# Shaping a minibinder against a tapeworm EF-hand protein

The target, an EF-hand protein from Cyclophyllidea: MAMKQLLLEFDSNKDGVLTLAELRQMSRDLCIPYEEFLKWTRTPWGEELTALPLDTVLECIKVFVTRQMNTKGARDLFKLADVDQSGKLSLAEIKRLLEASDYDIDDEELCAIFRRVDANRDGELDDKEFLDLVRYLIENK

The starting 89-residue minibinder: PKFVEKIKEILKKNLSDEDYEEFEKLYDKYFKDFEEEDEKEFFQSLYLFVKYFLRRLIKKYNTKKLKKLLKIIQALINAKYFLLQIKYN

Computed backbone of the complex, before any changes:
Amino acid sequence: MAMKQLLLEFDSNKDGVLTLAELRQMSRDLCIPYEEFLKWTRTPWGEELTALPLDTVLECIKVFVTRQMNTKGARDLFKLADVDQSGKLSLAEIKRLLEASDYDIDDEELCAIFRRVDANRDGELDDKEFLDLVRYLIENK
Amino acid sequence: PKFVEKIKEILKKNLSDEDYEEFEKLYDKYFKDFEEEDEKEFFQSLYLFVKYFLRRLIKKYNTKKLKKLLKIIQALINAKYFLLQIKYN
Repeated sequence: MAMKQLLLEFDSNKDGVLTLAELRQMSRDLCIPYEEFLKWTRTPWGEELTALPLDTVLECIKVFVTRQMNTKGARDLFKLADVDQSGKLSLAEIKRLLEASDYDIDDEELCAIFRRVDANRDGELDDKEFLDLVRYLIENK
Repeated sequence: PKFVEKIKEILKKNLSDEDYEEFEKLYDKYFKDFEEEDEKEFFQSLYLFVKYFLRRLIKKYNTKKLKKLLKIIQALINAKYFLLQIKYN
């Protein structure tokens, strides 16, 4: 995985293990809150580790990046699709966005999902409702 | 390939020749052997790499231009990543 090659820049000894100091430097350079690593820096019996395996750090970062991109990605797409800056997306705008991405979804299925998240039934989704639609598509495949 | 070339083109237009050459050198180092990597993992890695690279330049030069460039590139990668997730669902 290309991400692992990047993380090796922080492993001074190239021994496949990051010291806590190297982990803190990596946290600063990559702008990943150090709190994301805290649960992995302790044994189940409470002892603080002096270093973490690179593969453990990799898995932690994959989780963080996945979460960050899933939330930011949806907001960025909302802004791209909301051409008139109304703060809302119609079903047609969402369908056009999905078609532009080469995403093939049955119109009736998309309609059903749209109706499920359109709480006020006005035929348009605000950014929160759009995020709910995105989460539904990702989580309920 | 086509999306990555667009990202490289934007960076080439907005970075000095020296900084762009360093970007391309590091890109080749980290990504050359991972062309066959899962597309989801590829764009996660690209997101993190571009963030790392441009934040180093922002630390060095601290310009508004570089901060805007980072936001634009992150938005493009995020958008592509999200559309891929929809495509494969």

The site is mostly helical. Binder helices 2 and 3 meet a nonpolar target patch around Met3, Leu6, Leu30 and Val65, bordered by acidic Glu9 and Asp29. Binder helix 4 lies along the target's Gly73, Leu77 and Ile138. All structures and binding effects here are computed predictions, not measurements.

Each variant is compared with the working design, the best so far. Changes always refer to the binder.

## p.Lys29Leu/p.Glu37Leu/p.Phe82Lys

What happens on replacing Lys29, salt-bridged to target Glu9, Glu37, which grazes the target, and Phe82, which rests on target Leu77, Val134 and Ile138?

The variant scores far below the starting design, with no reliable placement. Putting a charge against that nonpolar surface is a plausible cause.

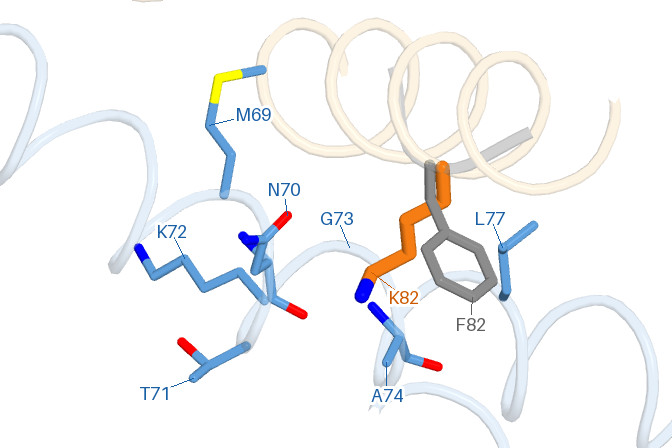
p.Phe82Lys overlaid on the earlier pose near target Gly73, Ala74 and Leu77, with the old side chain gray, the new orange and target residues blue. Here and below, any dashes link polar atoms that lie close in one sampled model; the text counts only contacts that most of the models share.

## p.Tyr30Leu/p.Glu37Lys/p.Tyr52Met/p.Ile77Leu

Tyr30 hydrogen-bonds to target Glu9, Tyr52 covers target Leu6, Phe10, Asp29 and Leu30, and Glu37 and Ile77 are marginal. How does changing them fare?

It scores far below the start. Both former tyrosine positions still reach target Leu6, but the hydrogen bond and Lys29's salt bridge to Glu9 vanish. No single change can be blamed.

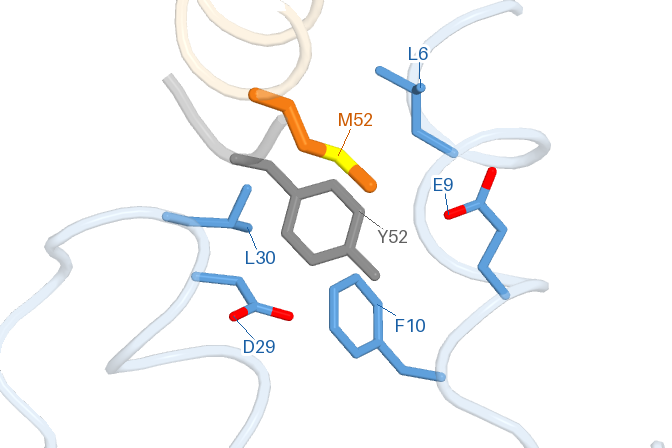
p.Tyr52Met beside target Leu6, Phe10 and Leu30.

## p.Lys40Phe/p.Tyr52Met/p.Arg55Met/p.Phe82Ile

What if Tyr52 and Phe82 leave their nonpolar patches, along with Arg55, on target Cys31, and Lys40, which has no lasting contact?

This scores above the start and becomes the working design. Met52 lies on target Leu6 and Leu30, Met55 keeps Cys31, and Ile82 sits on Gly73. Binder Leu48 and Phe49 gain contacts, so slimmer side chains may let helix 3 settle better.

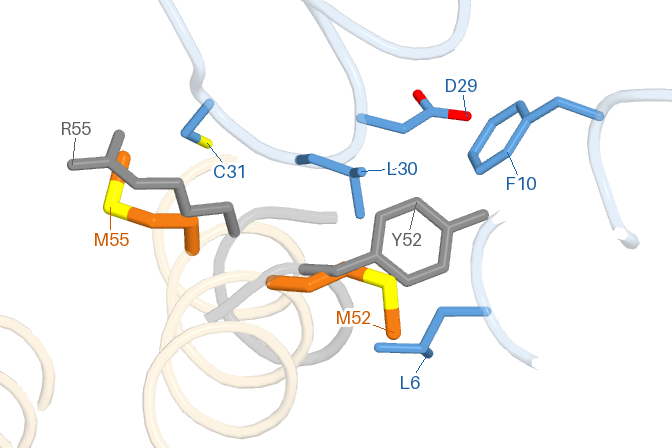
p.Tyr52Met/p.Arg55Met with target Leu6, Leu30 and Cys31.

## p.Phe43Gly/p.Leu83Met/p.Leu84Met

Phe43 brushes target Met69, Leu83 touches target Leu77 and Ser101, and Leu84 has no partner. What do glycine and methionines do here?

The variant scores below the working design. Met83 keeps the same partners, so the cost may come from glycine destabilizing helix 3.

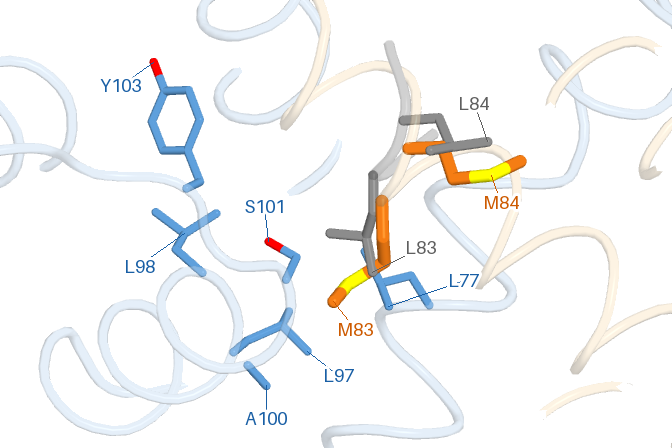
p.Leu83Met/p.Leu84Met near target Leu77 and Ser101.

## p.Ala79Ser/p.Leu83Phe/p.Leu84Tyr/p.Asn89Phe

Ala79 and Leu83 share target Leu77, Leu84 is free, and Asn89 hydrogen-bonds to the target backbone at Leu137 and Ile138. How do serine and aromatics compare?

They score far below the working design. Phe83 adds target Leu97 and Leu98, but Ser79 only skims Leu77 and Phe89 loses the hydrogen bonds. Added bulk may shift the binder, since helix 3 contacts with target Val65 also go.

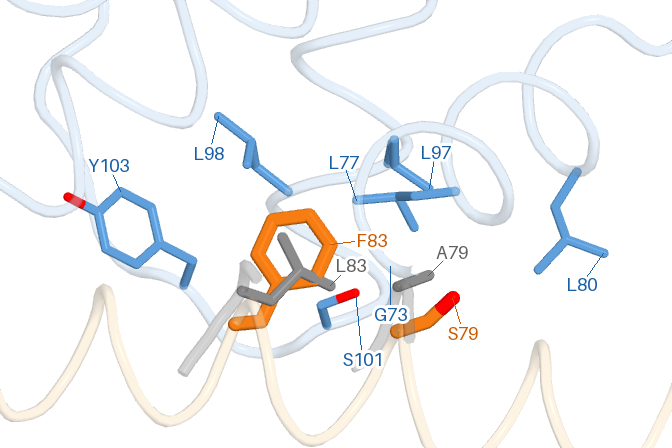
p.Ala79Ser/p.Leu83Phe among target Leu77, Leu97 and Leu98.

## p.Gln44Asp/p.Lys80Val/p.Tyr88Trp/p.Asn89Asp

What follows from changing Gln44, on target Val65 and Thr66, the backbone-bonding Asn89, and peripheral Lys80 and Tyr88?

The result scores below the working design. Asp44 preserves its contacts, but Asp89 loses the backbone bonds, and binder Tyr47 and Lys51 stop bonding to target Gln68. These losses may account for it.

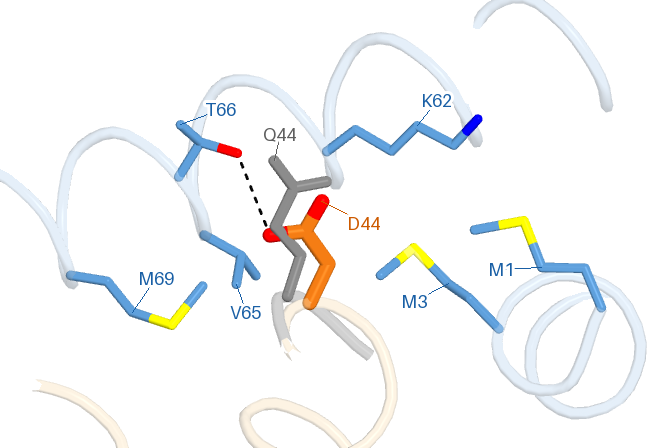
p.Gln44Asp beside target Val65 and Thr66.

## p.Tyr30Leu/p.Ser45Thr/p.Lys51Asn/p.Gln85Leu

Tyr30 lies on target Gln5, Leu6 and Glu9, while Ser45, Lys51 and Gln85 hydrogen-bond to target Met3, Cys31 and Gln68, and Asn70, respectively. What comes of replacing them?

The variant scores above the working design and takes its place. Binder Leu30 and Thr45 meet target Ala2, Leu85 rests on Ile138, and Asn51 bonds to the backbone of target Leu30. Binder Leu48 and Met52 gain target Ile61 and Phe10, suggesting that closer nonpolar packing outweighs the lost polar links.

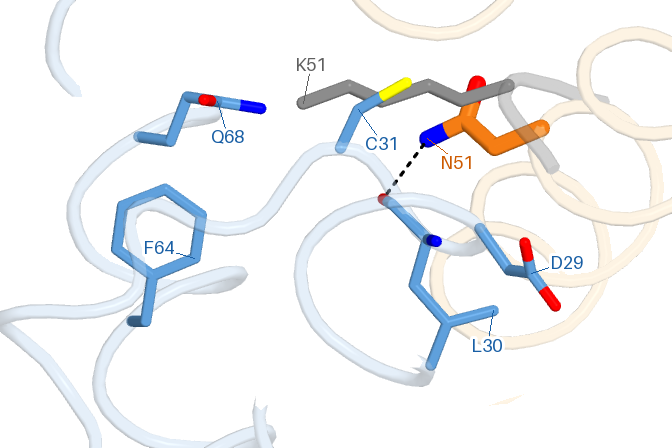
p.Lys51Asn near target Leu30, Cys31 and Gln68.

## p.Leu48Met/p.Asn51Gln/p.Ile82Gln/p.Lys87Ser

What about changing Leu48, among target Met3, Leu30, Ile61 and Val65, Asn51, bonded to the target backbone, Ile82, on target Gly73 and Ala74, and Lys87, paired with target Asp102?

This scores far below the working design and yields no dependable pose. Disturbing both helices' nonpolar anchors at once is a likely reason.

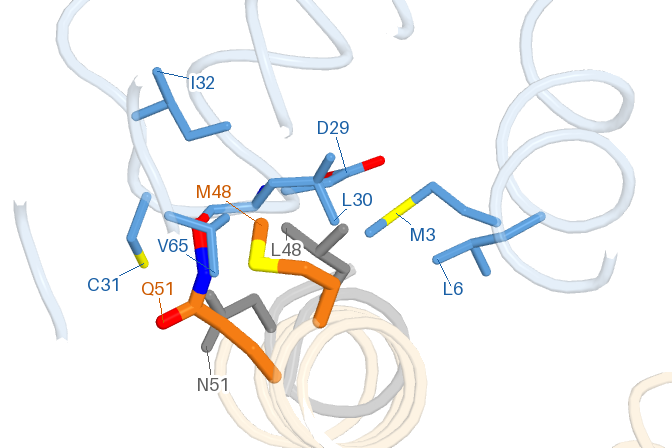
p.Leu48Met/p.Asn51Gln with target Met3, Leu30 and Val65.

## p.Phe49Tyr/p.Lys59Arg/p.Leu76Tyr

Phe49 touches target Leu6, Lys59 pairs with target Asp29 near Arg28, and Leu76 meets target Leu80. What do tyrosines and arginine bring?

The variant scores about level with the working design, which stays. Arg59 keeps the salt bridge and Tyr76 keeps Leu80, while Tyr49 loosens from Leu6. Little changes at the interface.

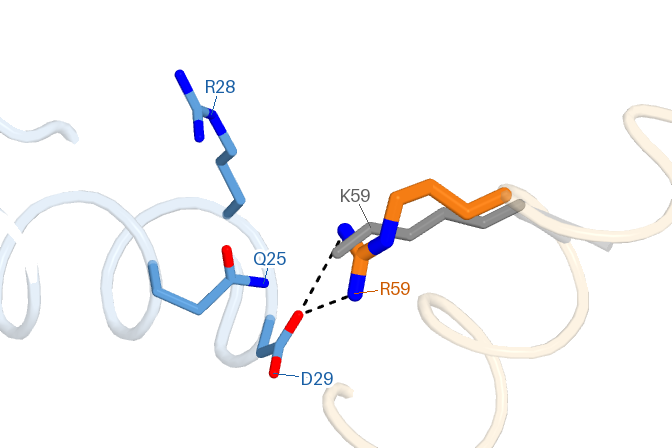
p.Lys59Arg beside target Arg28 and Asp29.

## p.Leu30Tyr/p.Phe43Leu/p.Leu48Ser

What happens when binder Leu30, on target Ala2 and Leu6, changes along with marginal Phe43 and the well-surrounded Leu48?

The variant scores below the working design. Tyr30 regains its bond to target Glu9, but Ser48 reaches only Met3. A small polar side chain probably leaves the hydrophobic patch underfilled.

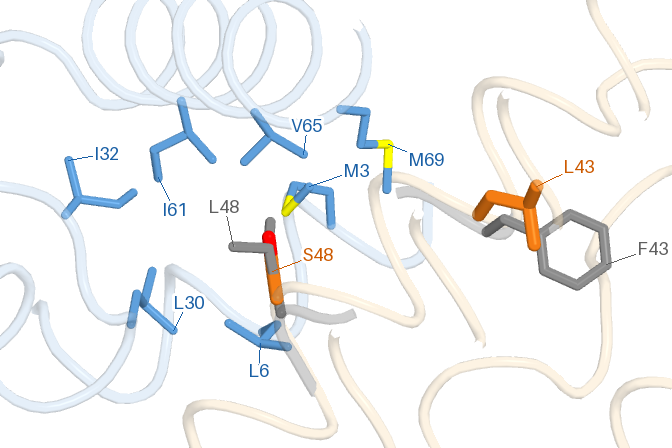
p.Phe43Leu/p.Leu48Ser with target Met3, Ile61, Val65 and Met69.

## p.Asn78Leu/p.Ile82Asn/p.Asn89Val

Asn78 hydrogen-bonds to target Asp76, Ile82 covers target Gly73 and Ala74, and Asn89 touches target Ile138. How does swapping their polarities turn out?

It scores far below the working design. Leu78 moves to target Met69, Asn82 bonds to that residue's backbone, and Val89 loses contact. The new bond seemingly cannot repay the lost Asp76 bond and nonpolar cover.

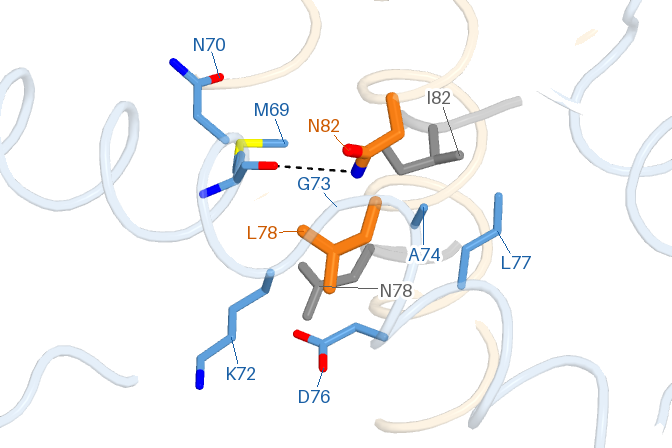
p.Asn78Leu/p.Ile82Asn near target Met69, Gly73 and Asp76.

## p.Asn51Lys/p.Ile77Trp/p.Ala79Tyr

What if backbone-bonded Asn51 reverts to lysine, while aromatics replace Ile77, grazing target Met69, and Ala79, against target Leu77?

No credible pose emerges, and the variant scores far below the working design. Lys51 was accommodated earlier, so crowding by the rings is the likelier cause.

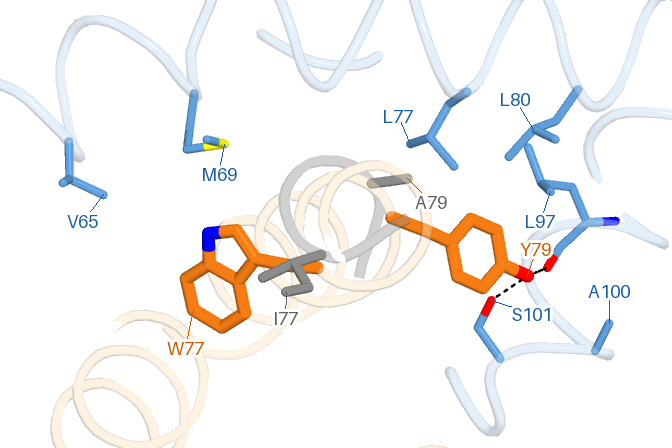
p.Ile77Trp/p.Ala79Tyr near target Met69, Leu77 and Leu80.

## p.Thr45His/p.Lys59Thr/p.Leu83Tyr

Thr45 sits on target Ala2 and Met3, Lys59 pairs with target Asp29, and Leu83 meets target Leu77 and Ser101. How do their replacements rank?

They score far below the working design. His45 keeps only Met3, Thr59 loses the salt bridge, and Tyr83 shifts to target Tyr103, perhaps too large for its old spot.

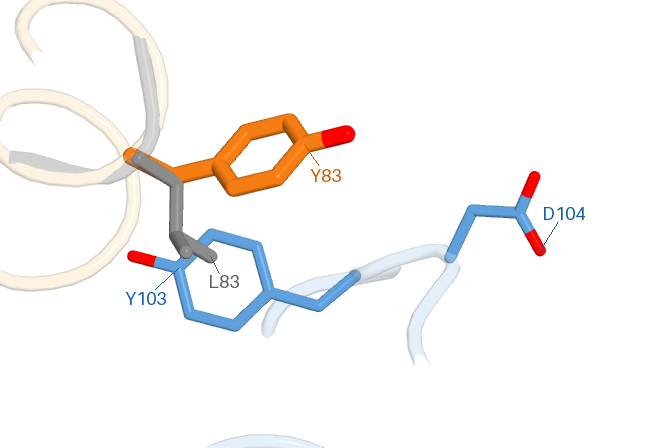
p.Leu83Tyr by target Tyr103 and Asp104, with the old binder overlaid on the new pose.

## p.Leu48Phe/p.Met55Tyr/p.Ala75Ile

What does enlargement do at Leu48, in the hydrophobic patch, Met55, on target Asp29 and Cys31, and Ala75, on target Asp76?

The variant scores far below the working design. Phe48 trades target Val65 for Leu6, Tyr55 loses Asp29, and Ile75 keeps Asp76. Links to target Lys62 and Gln68 break, as though the bulk displaces helix 3.

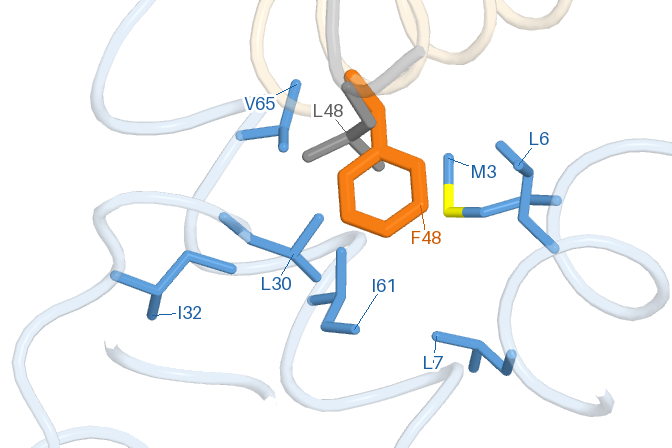
p.Leu48Phe among target Met3, Leu6, Ile61 and Val65.

## p.Leu30Asn/p.Asn51Ser/p.Leu85Ser/p.Asn89Glu

Binder Leu30 covers target Ala2 and Leu6, Asn51 bonds to the target backbone, and Leu85 and Asn89 flank target Ile138. How does an all-polar set do?

It scores far below the working design, and its placement is uncertain. Removing leucines probably weakens hydrophobic packing at both ends of the site.

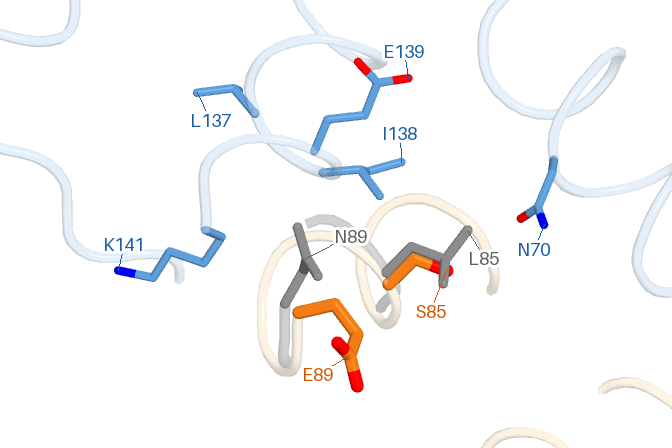
p.Leu85Ser/p.Asn89Glu near target Ile138 and Lys141.

## p.Leu30Phe/p.Phe34Ile/p.Glu41Phe/p.Ile77Leu

Binder Leu30 and Phe34 share target Ala2, Glu41 touches target Met1 and pairs with Lys62, and Ile77 is marginal. What does rearranging this region give?

The variant scores below the working design. Phe41 reaches target Met3 and Lys62, but Phe30 leaves Ala2 and Ile34 loses contact. Uncovering the target's N-terminus may be the cost.

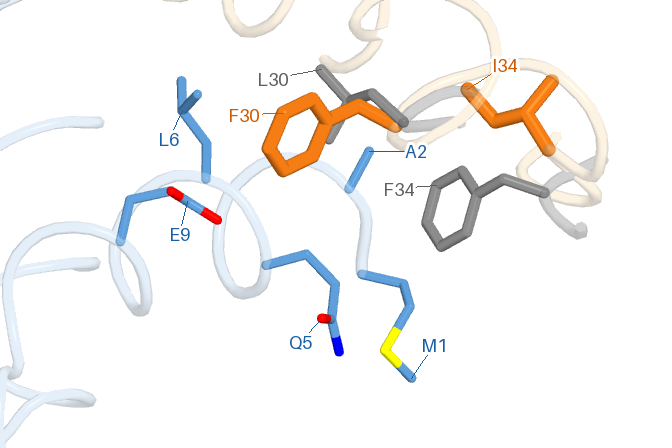
p.Leu30Phe/p.Phe34Ile with target Met1, Ala2 and Leu6.

## p.Glu41Leu/p.Phe43Val/p.Tyr88Asn

What results from replacing Glu41, on target Met1 and Lys62, together with Phe43, brushing target Met69, and the unengaged Tyr88?

This scores above the working design and replaces it. Leu41 lies on target Met1 and Met3, while Val43 and Asn88 stay peripheral. Covering the methionines plausibly outweighs the salt bridges lost from binder positions 41 and 59, though no change is isolated.

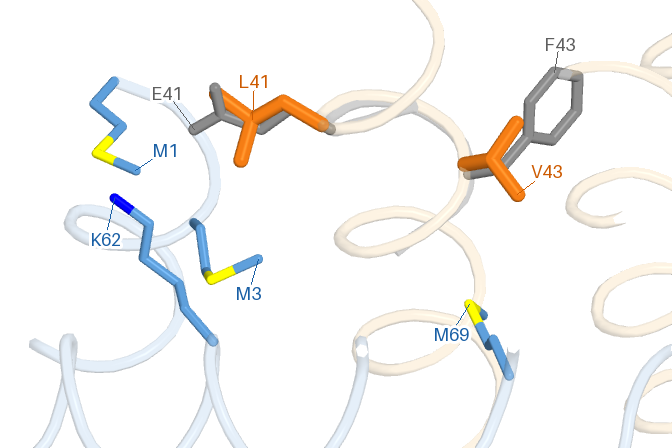
p.Glu41Leu/p.Phe43Val with target Met1, Met3 and Met69.

## The resulting design

This last variant is the best overall, scoring far above the start with a confidently predicted interface: PKFVEKIKEILKKNLSDEDYEEFEKLYDKLFKDFEEEDEFLFVQTLYLFVNMFLMRLIKKYNTKKLKKLLKIIQALINAKYILLLIKNN

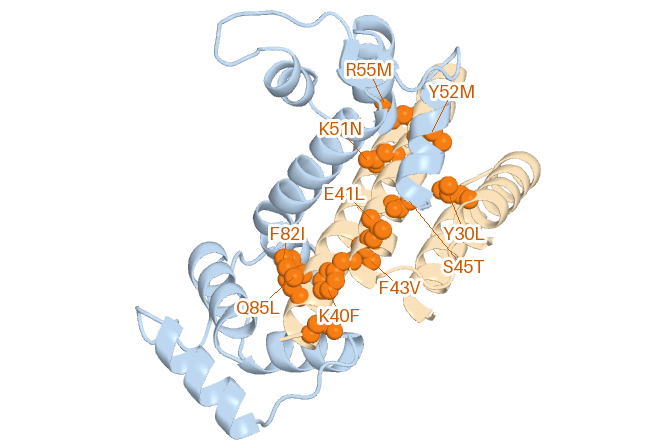
The final complex, with the target pale blue, the binder pale orange and side chains that differ from the start as orange spheres.

## What does this target want from a binder?

The predictions favor medium-sized nonpolar side chains, though changes always came in groups, so each preference is an inference. Binder Leu48 is central, against target Met3, Leu30, Ile61 and Val65, and every variant replacing it scores lower. Binder Leu30, Phe34, Leu41 and Thr45 cover the target's N-terminus, while Met52 and Met55 extend the interface toward target Phe10 and Cys31.

On helix 4, the predictions favor small Ala79 and moderate Leu83 against target Leu77, Ile82 over Gly73 and Ala74, and Leu85 near Ile138.

Polar groups fit where they have partners: binder Gln44 with target Thr66, Tyr47 with Gln68, Asn51 with the Leu30 backbone, Arg56 with Glu9 and Asp29, and Asn78 with Asp76. Several salt bridges appear expendable.

The predictions argue against polar or charged residues at binder positions 48 and 82, aromatic rings at 48, 79 and 83, and adding bulk simply to touch more of the target.